# Redesigning an Antibody Surface Around an Exposed Phenylalanine

A phenylalanine sits on a loop of the target, its aromatic ring turned toward the antibody. Greasy and flat, it stands among loops that also carry acidic residues and an arginine, so a binder here must satisfy both oil and charge. The target is a DUF1667 domain-containing protein from an Oscillospiraceae bacterium, and the binder is an antibody Fv, a heavy-chain and a light-chain variable domain.

Target sequence: MNRELTCIICPKGCLLRVEGNESDLIATGNACPRGAQYAKQECTNPVRTLTTVLRVSNRCDTMVAVKTLRPIPKAAIPAAMAQLRNITVTAPVSIGDTVLDDLFGSPVVVTKGAE

Starting antibody: VH: QVQLQQSDAELVKPGASVKISCKASGYTLTNKAMHWVKQKPEQGLEWIGYIQPEFDMIKYNEKFKGKATLTADKSSSTAYMQLNSLTSEDSAVYFCKMGAYKYWGQGTTLTVSS VL: DIVMTQSQKFMSTSLGNRVSVTCKASQNILKLLAWFQQKPGQSPKTLIYSAKKRFSGVPDRFTGSGSGTDFTLTINNVQSEDLAEYFCQQGYSDPLTFGGGTKLEIK

The two are predicted to dock like this:
Amino acid sequence: MNRELTCIICPKGCLLRVEGNESDLIATGNACPRGAQYAKQECTNPVRTLTTVLRVSNRCDTMVAVKTLRPIPKAAIPAAMAQLRNITVTAPVSIGDTVLDDLFGSPVVVTKGAE
Amino acid sequence: QVQLQQSDAELVKPGASVKISCKASGYTLTNKAMHWVKQKPEQGLEWIGYIQPEFDMIKYNEKFKGKATLTADKSSSTAYMQLNSLTSEDSAVYFCKMGAYKYWGQGTTLTVSS
Amino acid sequence: DIVMTQSQKFMSTSLGNRVSVTCKASQNILKLLAWFQQKPGQSPKTLIYSAKKRFSGVPDRFTGSGSGTDFTLTINNVQSEDLAEYFCQQGYSDPLTFGGGTKLEIK
Repeated sequence: MNRELTCIICPKGCLLRVEGNESDLIATGNACPRGAQYAKQECTNPVRTLTTVLRVSNRCDTMVAVKTLRPIPKAAIPAAMAQLRNITVTAPVSIGDTVLDDLFGSPVVVTKGAE
Repeated sequence: QVQLQQSDAELVKPGASVKISCKASGYTLTNKAMHWVKQKPEQGLEWIGYIQPEFDMIKYNEKFKGKATLTADKSSSTAYMQLNSLTSEDSAVYFCKMGAYKYWGQGTTLTVSS
Repeated sequence: DIVMTQSQKFMSTSLGNRVSVTCKASQNILKLLAWFQQKPGQSPKTLIYSAKKRFSGVPDRFTGSGSGTDFTLTINNVQSEDLAEYFCQQGYSDPLTFGGGTKLEIK
């Protein structure tokens, strides 16, 4: 593996380089240890926080915003969206309410509610 | 109906390793994590970690890193926990559970004795 | 690590009474709390998740309440089969942690 990517951990935007085979990767170009961890994770098993909206069953044209509390595997996003698409919530819904308790290893919580 | 069947009780000597299995039936290991929990009467319940089998995403409680290794075989719907370098402190009942709190296995009693 | 505290280790009651088991988190865990029942010699069984939602097959005399840091499991019309230990668990932050348990005895 020989790959370059931009670090997204902080505003510095370090240009990172990851070299080696999958079992023995070396990351360089990072200003902090978190950049090296990010680079290796992105090249082997990338993760993302999923954010989306859900329909509110007892309100017309109203949505609530939700996110995974923790990052989930990037490859899981299509399956996670398919599962979430089938979910509606009932108002009132408050920030911090839990929609799902386990979606690929993370709870799904409300970030913008509905009255 | 989901059922979690764990392997039989184990009696082992200090320093050995053991591999406990947890087979799921009535469910495909896909979007749910398999968790492992240790129970000792005097210490209560402790979360060991989980594995999300579809993507081999694994998280450990720092207390159990190096002690426990989690794996899964999706084709058999079976999760495994290996415990290494066993001591008397590892004597406990070990549970698998699907998701953070949905279904529990029946438990596997591990006794580490000379 | 989030410490989950069940301040009463033992509770005693009579059939038909109402009992409340409490659980306190050391920090805000939203509603990411579950309640388990464990009868002697058995594995735990899930009663409540998301602080208030009953798991499938759980009688409606079991109710959960609370959010943030203070949570309660209420058992109405206590039955003889409710003789068990009750645990809370937070699902908010790794490592996931359990309360110390509350043993319910029936006179």

Residues are numbered sequentially along each chain shown. The phenylalanine is F104. In the starting model, heavy-chain N31, Q52 and F55 gather around it, with F55 also covering P73, A75 and A76. Heavy-chain K32 and A33 meet D102, and light-chain K31 pairs with D97. The structures and binding effects described here are computed, not measured: plausible, but still only predictions. Each mutant is compared with the template, the best design so far.

## 1. Heavy-chain A33→V and Q52→L

This mutant changes two heavy-chain residues, A33→V in the first CDR loop and Q52→L in the second. Together they are predicted to boost binding by a large margin, and the mutant becomes the template. A33 makes a backbone H-bond to D102; V33 instead lies lightly against D102, F104 and G105. Q52 touches F104, whereas L52 covers both F104 and P73. Y50 loses its contact with G105. Apolar side chains probably suit this greasy patch better, though the two mutations are not separated.

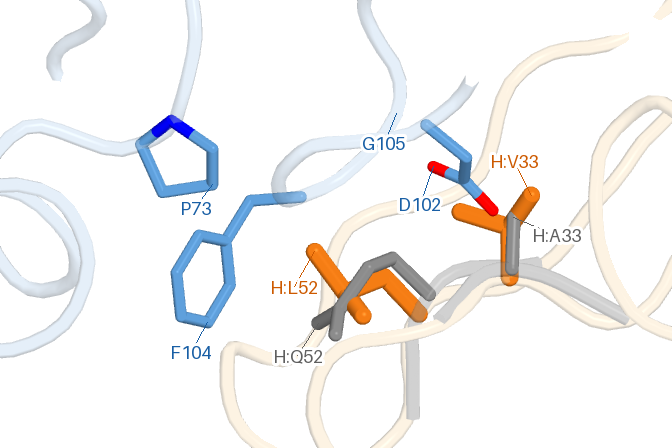
Heavy-chain A33→V and Q52→L near the target's P73, D102, F104 and G105, with old side chains in gray, new ones in orange and target residues in blue. Dashes in these pictures mark polar contacts in a single prediction; some don't hold up in repeat predictions, and the text doesn't count them.

## 2. Heavy-chain V33→L and Y101→L

Here V33→L enlarges the first heavy-chain CDR, and Y101→L removes an aromatic ring from the third. Predicted binding is reduced, so the template stands. L33 rests more firmly on D102 and G105 but loses V33's light touch on F104. Y101 lies against D101; L101 reaches nothing consistently. K32 also loses its H-bond to the backbone of D102. The lost tyrosine contact may matter, but the pair cannot be untangled.

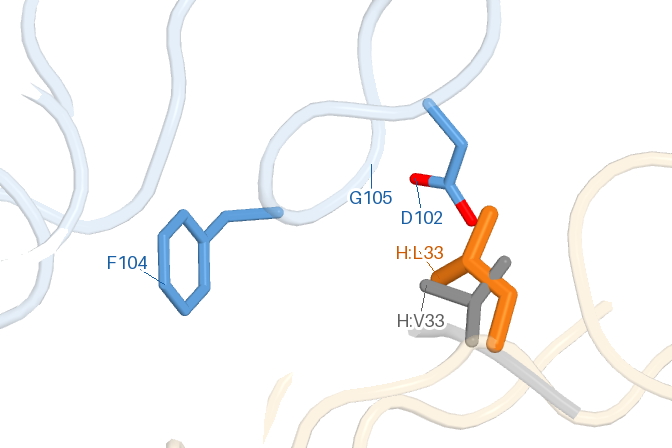
Heavy-chain V33→L beside the target's D102, F104 and G105.

## 3. Heavy-chain F55→L

The single mutation F55→L replaces a ring in the second heavy-chain CDR with a smaller, branched side chain. It is predicted to diminish binding severely, and the template is kept. F55 covers P73, A75, A76 and F104. L55 holds the first three but loses F104. Since leucine is also greasy, the likely deficit is the aromatic ring's size and flat face against the target's own ring.

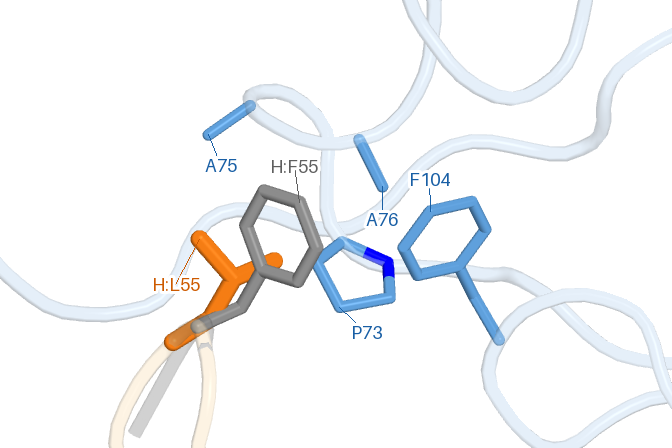
Heavy-chain F55→L over the target's P73, A75, A76 and F104.

## 4. Heavy-chain D56→Y

Next door in the same loop, D56→Y trades a small acid for a large aromatic. Predicted binding is essentially unchanged, and the template stays. D56 meets the target through its backbone, which H-bonds to N45; Y56 only grazes N45. The acidic side chain itself makes no listed contact, which may be why losing it costs so little.

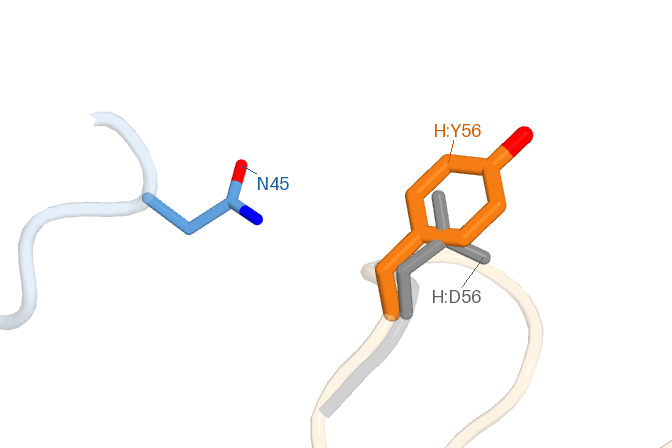
Heavy-chain D56→Y near the target's N45, with the old binder laid onto the new pose.

## 5. Heavy-chain Y50→K

At the base of the second heavy-chain CDR, Y50→K swaps an aromatic for a positive charge. The mutation is predicted to diminish binding, so it is not carried forward. Y50 touches G105 only lightly, while K50 gains an H-bond to that residue's backbone. However, K50 also lies close to the target's R70, and K32 loses its H-bond to the D102 backbone. Repulsion between two positive charges plausibly outweighs the new H-bond.

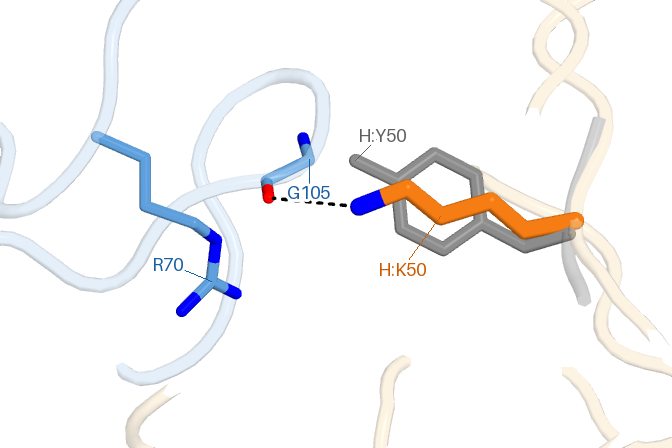
Heavy-chain Y50→K beside the target's R70 and G105.

## 6. Heavy-chain N31→L and light-chain L30→Y

This mutant pairs heavy-chain N31→L with light-chain L30→Y, both in first CDR loops. Predicted binding falls, leaving the template in place. N31 H-bonds to Q83, joins F104 backbone to backbone and lies against its ring; L31 keeps only a faint touch on F104. On the light chain, Y30 grazes G96 much as L30 does. Leucine cannot replace asparagine's polar side-chain H-bond, a likely part of the loss, but light-chain Y30 is not cleared of blame.

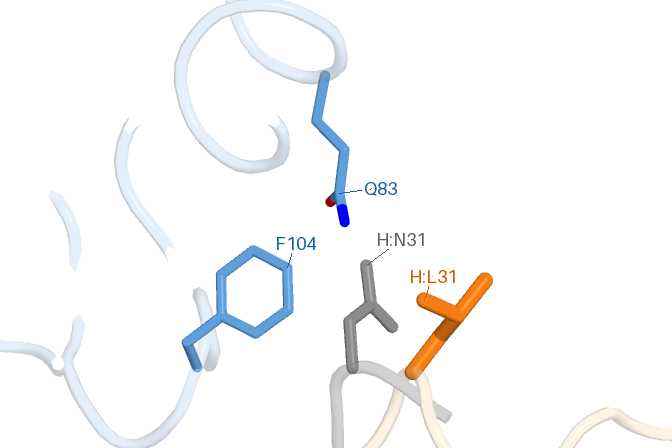
Heavy-chain N31→L near the target's Q83 and F104.

## 7. Heavy-chain V33→A and light-chain D94→Y

V33→A returns the heavy-chain position to its starting residue, while D94→Y puts a ring in the third light-chain CDR. The combination is predicted to reduce binding, and the template remains. A33 keeps slight contact with D102 and G105 but not F104. Y94, by contrast, gains an H-bond to R70 and lies against it, where D94 had only brushed it. Light-chain K31 and S50 gain contacts too, with D97 and T98. The richer light-chain contacts do not explain the decline; the smaller A33 may contribute.

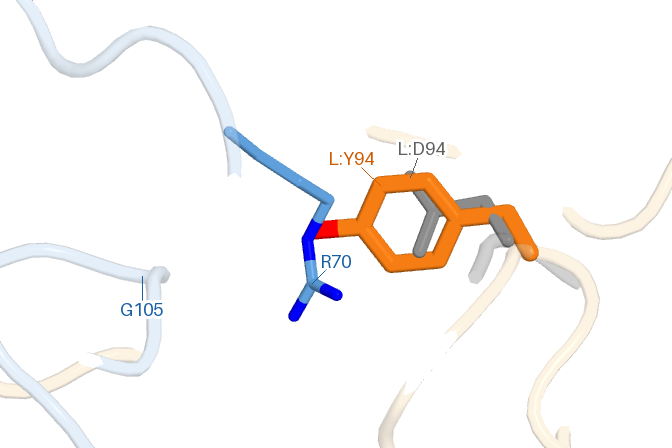
Light-chain D94→Y near the target's R70 and G105.

## 8. Heavy-chain M57→Y and light-chain Y92→D

The mutations are M57→Y, late in the second heavy-chain CDR, and Y92→D, in the third light-chain CDR. Binding is predicted to weaken, so neither is kept. Y57 extends M57's contact with P73 to N45 and V47. D92 retains the backbone H-bond to R70 but loses Y92's cover over L69. Heavy-chain V33 gains F104, while K32 loses its H-bond to D102. A small acid is a poor replacement for a ring over leucine, which may account for the result, though M57→Y is not isolated.

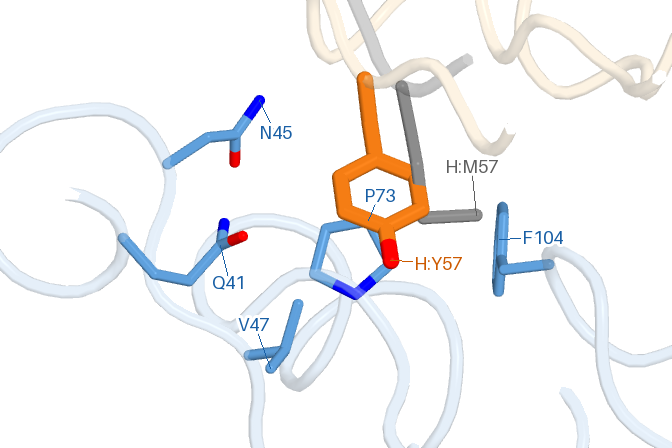
Heavy-chain M57→Y near the target's Q41, N45, V47, P73 and F104.

## 9. Heavy-chain K32→Y and M57→Q

Two heavy-chain positions change: K32→Y in the first CDR and M57→Q in the second. Predicted binding is level with the template, which is retained. K32 contacts D102 and H-bonds to its backbone; Y32 has no lasting contact. Q57 still covers P73, as M57 does, and light-chain L32 gains L69. The K32 contact may therefore be dispensable, unless another change offsets its loss.

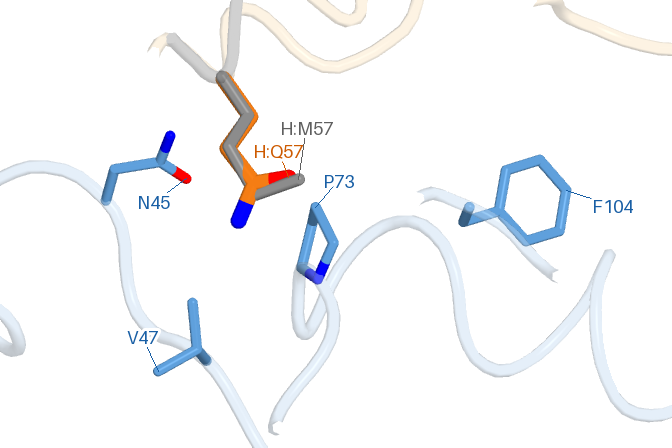
Heavy-chain M57→Q near the target's N45, V47, P73 and F104.

## 10. Heavy-chain L29→S and light-chain D94→E

L29→S makes a first-CDR position of the heavy chain polar, and D94→E lengthens an acid in the third light-chain CDR. Predicted binding is improved, and this mutant becomes the new template. Position 29 makes no firm contact before or after. D94 merely brushes R70, whereas E94 lies against it and forms a salt bridge. The longer acid probably reaches the arginine better, although L29→S could also contribute. K32's H-bond to D102 disappears.

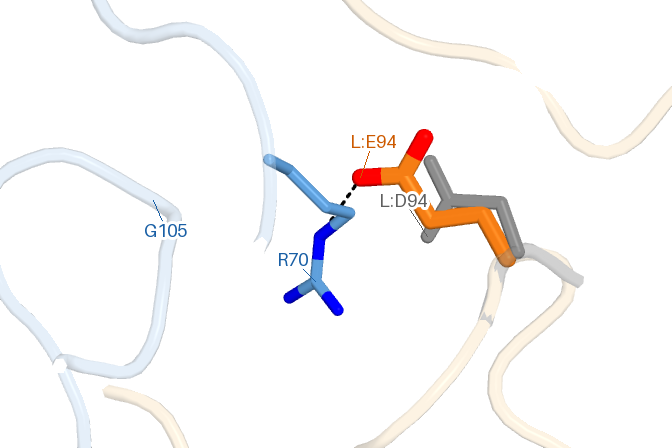
Light-chain D94→E beside the target's R70 and G105.

## 11. Heavy-chain F55→M

F55→M again replaces the ring in the second heavy-chain CDR, this time with a long, flexible side chain. The mutant is predicted to bind less well, and the template holds. M55 still reaches P73, A75, A76 and F104, but the backbone H-bond to N45 is gone. Light-chain L30 loses G96, while heavy-chain V33 gains D102. With the same four residues covered, the missing aromatic character is a reasonable suspect.

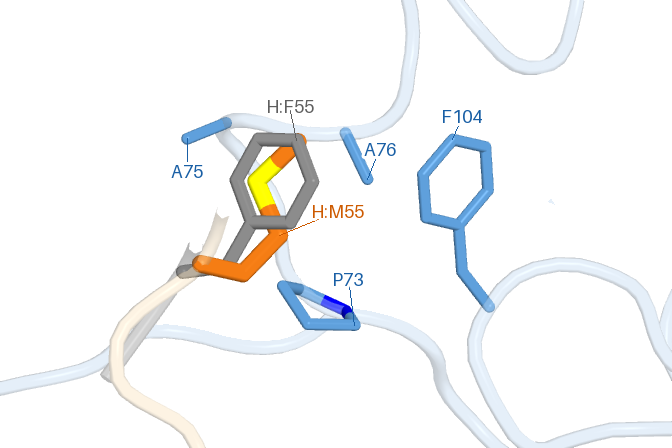
Heavy-chain F55→M over the target's P73, A75, A76 and F104.

## 12. Light-chain S93→T and E94→V

Neighbors in the third light-chain CDR change together: S93→T and E94→V. The pair is predicted to diminish binding greatly, and the template is unchanged. T93 grazes R70 just as S93 does. E94's salt bridge with R70 vanishes, leaving V94 with only a slight touch. Heavy-chain D56 also loses its backbone H-bond to N45. An uncharged valine cannot pair with arginine, the likeliest reason for the drop, though S93→T is not tested apart.

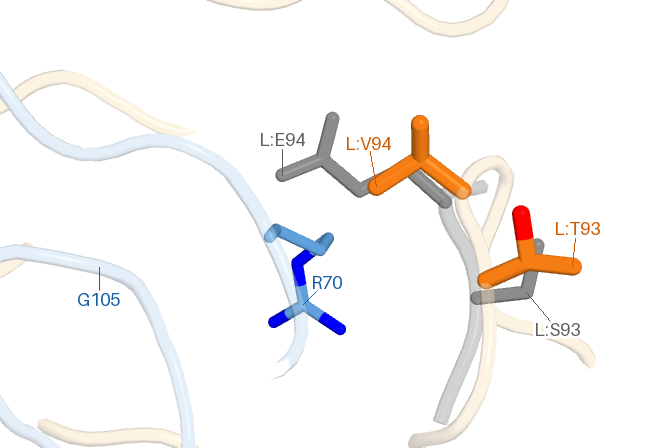
Light-chain S93→T and E94→V near the target's R70 and G105.

## 13. Heavy-chain D56→N

D56→N removes the negative charge from this second-CDR side chain while barely altering its size. Predicted binding holds steady, and the template is kept. The backbone H-bond to N45 is present in both models. Because the side chain is not what makes that bond, losing its charge would be expected to matter little.

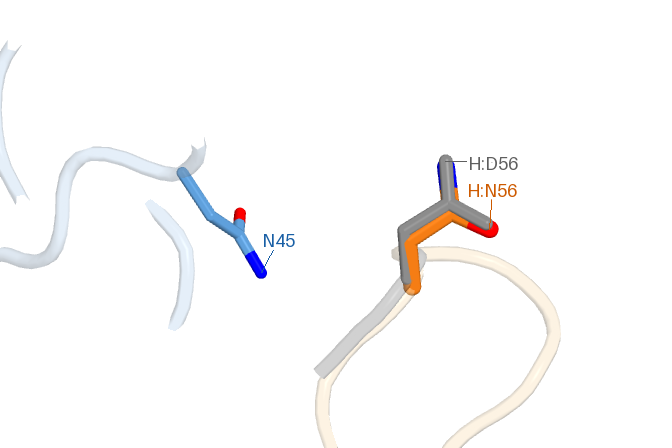
Heavy-chain D56→N near the target's N45.

## 14. Light-chain L30→G and S50→E

L30→G strips a side chain from the first light-chain CDR, and S50→E adds an acid in the second. Together they are predicted to cut binding heavily, so the template stays. L30's contact with G96 disappears. S50 H-bonds to D101; E50 lies against D101 and T98 instead, bringing one negative charge close to another. That repulsion probably hurts, but the loss of L30 may share the blame.

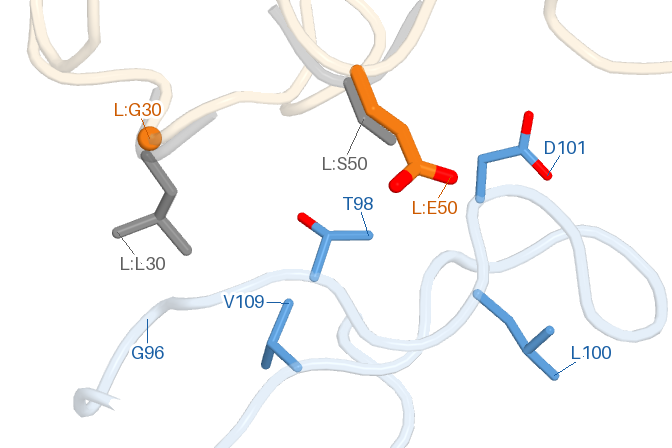
Light-chain L30→G and S50→E near the target's G96, T98, L100, D101 and V109.

## 15. Heavy-chain P53→I

P53→I replaces a rigid proline in the second heavy-chain CDR with a branched, greasy residue. It is predicted to boost binding, and the mutant becomes the template. Neither P53 nor I53 makes firm contact with the target. Elsewhere, N31 gains an H-bond to the F104 backbone and V33 settles against D102 and G105, while light-chain L30 loses G96. The gain is indirect, and the contacts do not show how I53 produces it.

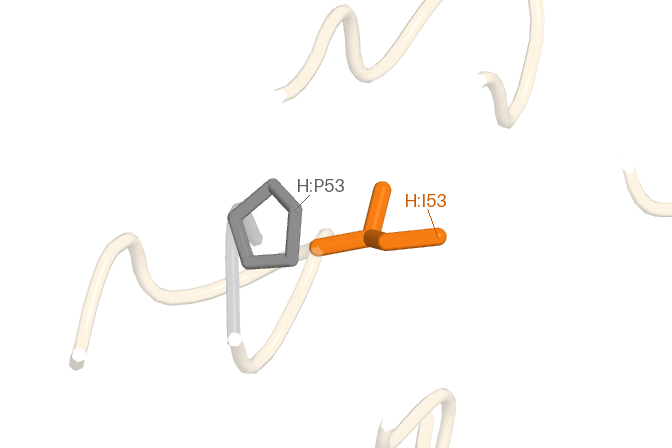
Heavy-chain P53→I, with no target residue close enough to be drawn.

## 16. Light-chain E94→D

E94→D shortens the acid in the third light-chain CDR and changes nothing else. Predicted binding is reduced, so E94 remains in the template. The salt bridge with R70 is lost, and D94 only skims the arginine. Heavy-chain Y50 also drops its H-bond to the G105 backbone, while light-chain L30 regains G96. The charge is the same, so the shorter reach is the probable cause.

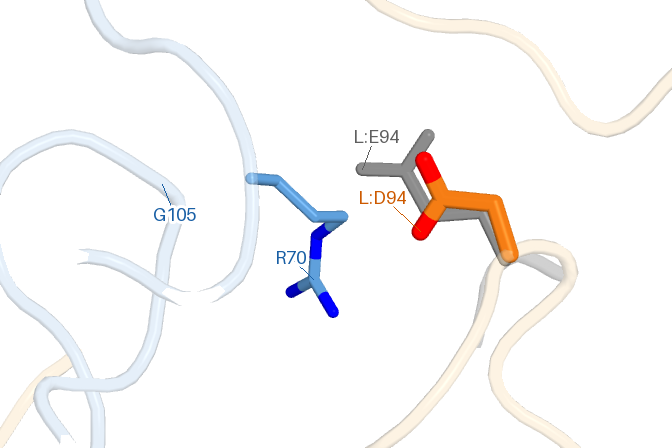
Light-chain E94→D near the target's R70 and G105.

## 17. Heavy-chain S29→A and light-chain S50→L

This mutant joins S29→A, in the first heavy-chain CDR, to S50→L, in the second light-chain CDR. It is predicted to diminish binding, and the template survives. S29's faint touch on Q83 disappears. L50 keeps T98 and adds D101, but nearby K31 loses its salt bridge with D97 and K53 its H-bond to the T98 backbone. A greasy side chain beside an acid is a plausible mismatch, though S29→A is not ruled out.

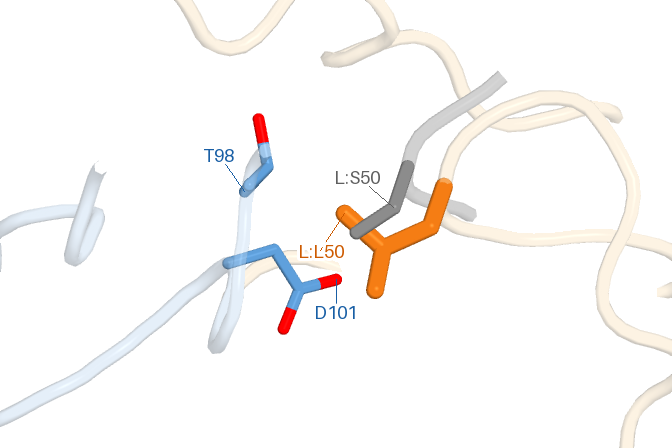
Light-chain S50→L near the target's T98 and D101.

## The best design

The overall best is the mutant from trial 15. It carries heavy-chain L29→S, A33→V, Q52→L and P53→I with light-chain D94→E, and its predicted binding is far better than the starting antibody's.

Best antibody: VH: QVQLQQSDAELVKPGASVKISCKASGYTSTNKVMHWVKQKPEQGLEWIGYILIEFDMIKYNEKFKGKATLTADKSSSTAYMQLNSLTSEDSAVYFCKMGAYKYWGQGTTLTVSS VL: DIVMTQSQKFMSTSLGNRVSVTCKASQNILKLLAWFQQKPGQSPKTLIYSAKKRFSGVPDRFTGSGSGTDFTLTINNVQSEDLAEYFCQQGYSEPLTFGGGTKLEIK

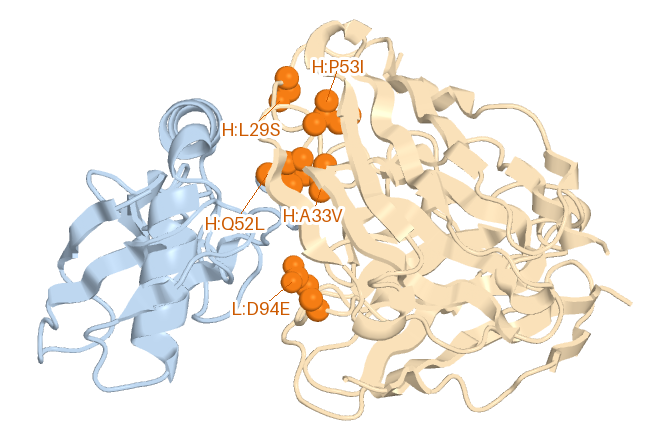
The whole final complex, with the target in pale blue, the binder in pale orange and the side chains that differ from the start as orange spheres.

## What this target wants from a binder

The predictions favor an aromatic ring at heavy-chain 55, over P73, A75, A76 and F104. Leucine and methionine each fall short there on their own. Beside it, leucine at 52 and valine at 33 arrive together in a strongly improved mutant. Alanine and leucine at 33 appear only in weaker pairs, so valine's advantage is likely but not isolated. Asparagine at 31 looks worth keeping for its polar contacts, with similar doubt.

Facing R70, the predictions favor glutamate at light-chain 94: shortening it to aspartate alone is harmful. Valine and tyrosine also accompany losses, but in paired mutants. A positive charge at heavy-chain 50 is best avoided, since lysine does poorly there by itself.

Near D101, small, polar serine is favored at light-chain 50. Glutamate and leucine both accompany losses, each alongside another mutation. Light-chain Y92 seems useful over L69, again without an isolated test.

Heavy-chain 56 is tolerant, accepting aspartate, tyrosine or asparagine, so it offers room for other needs. Isoleucine at heavy-chain 53 is a reminder that a residue without direct contact can still improve predicted binding.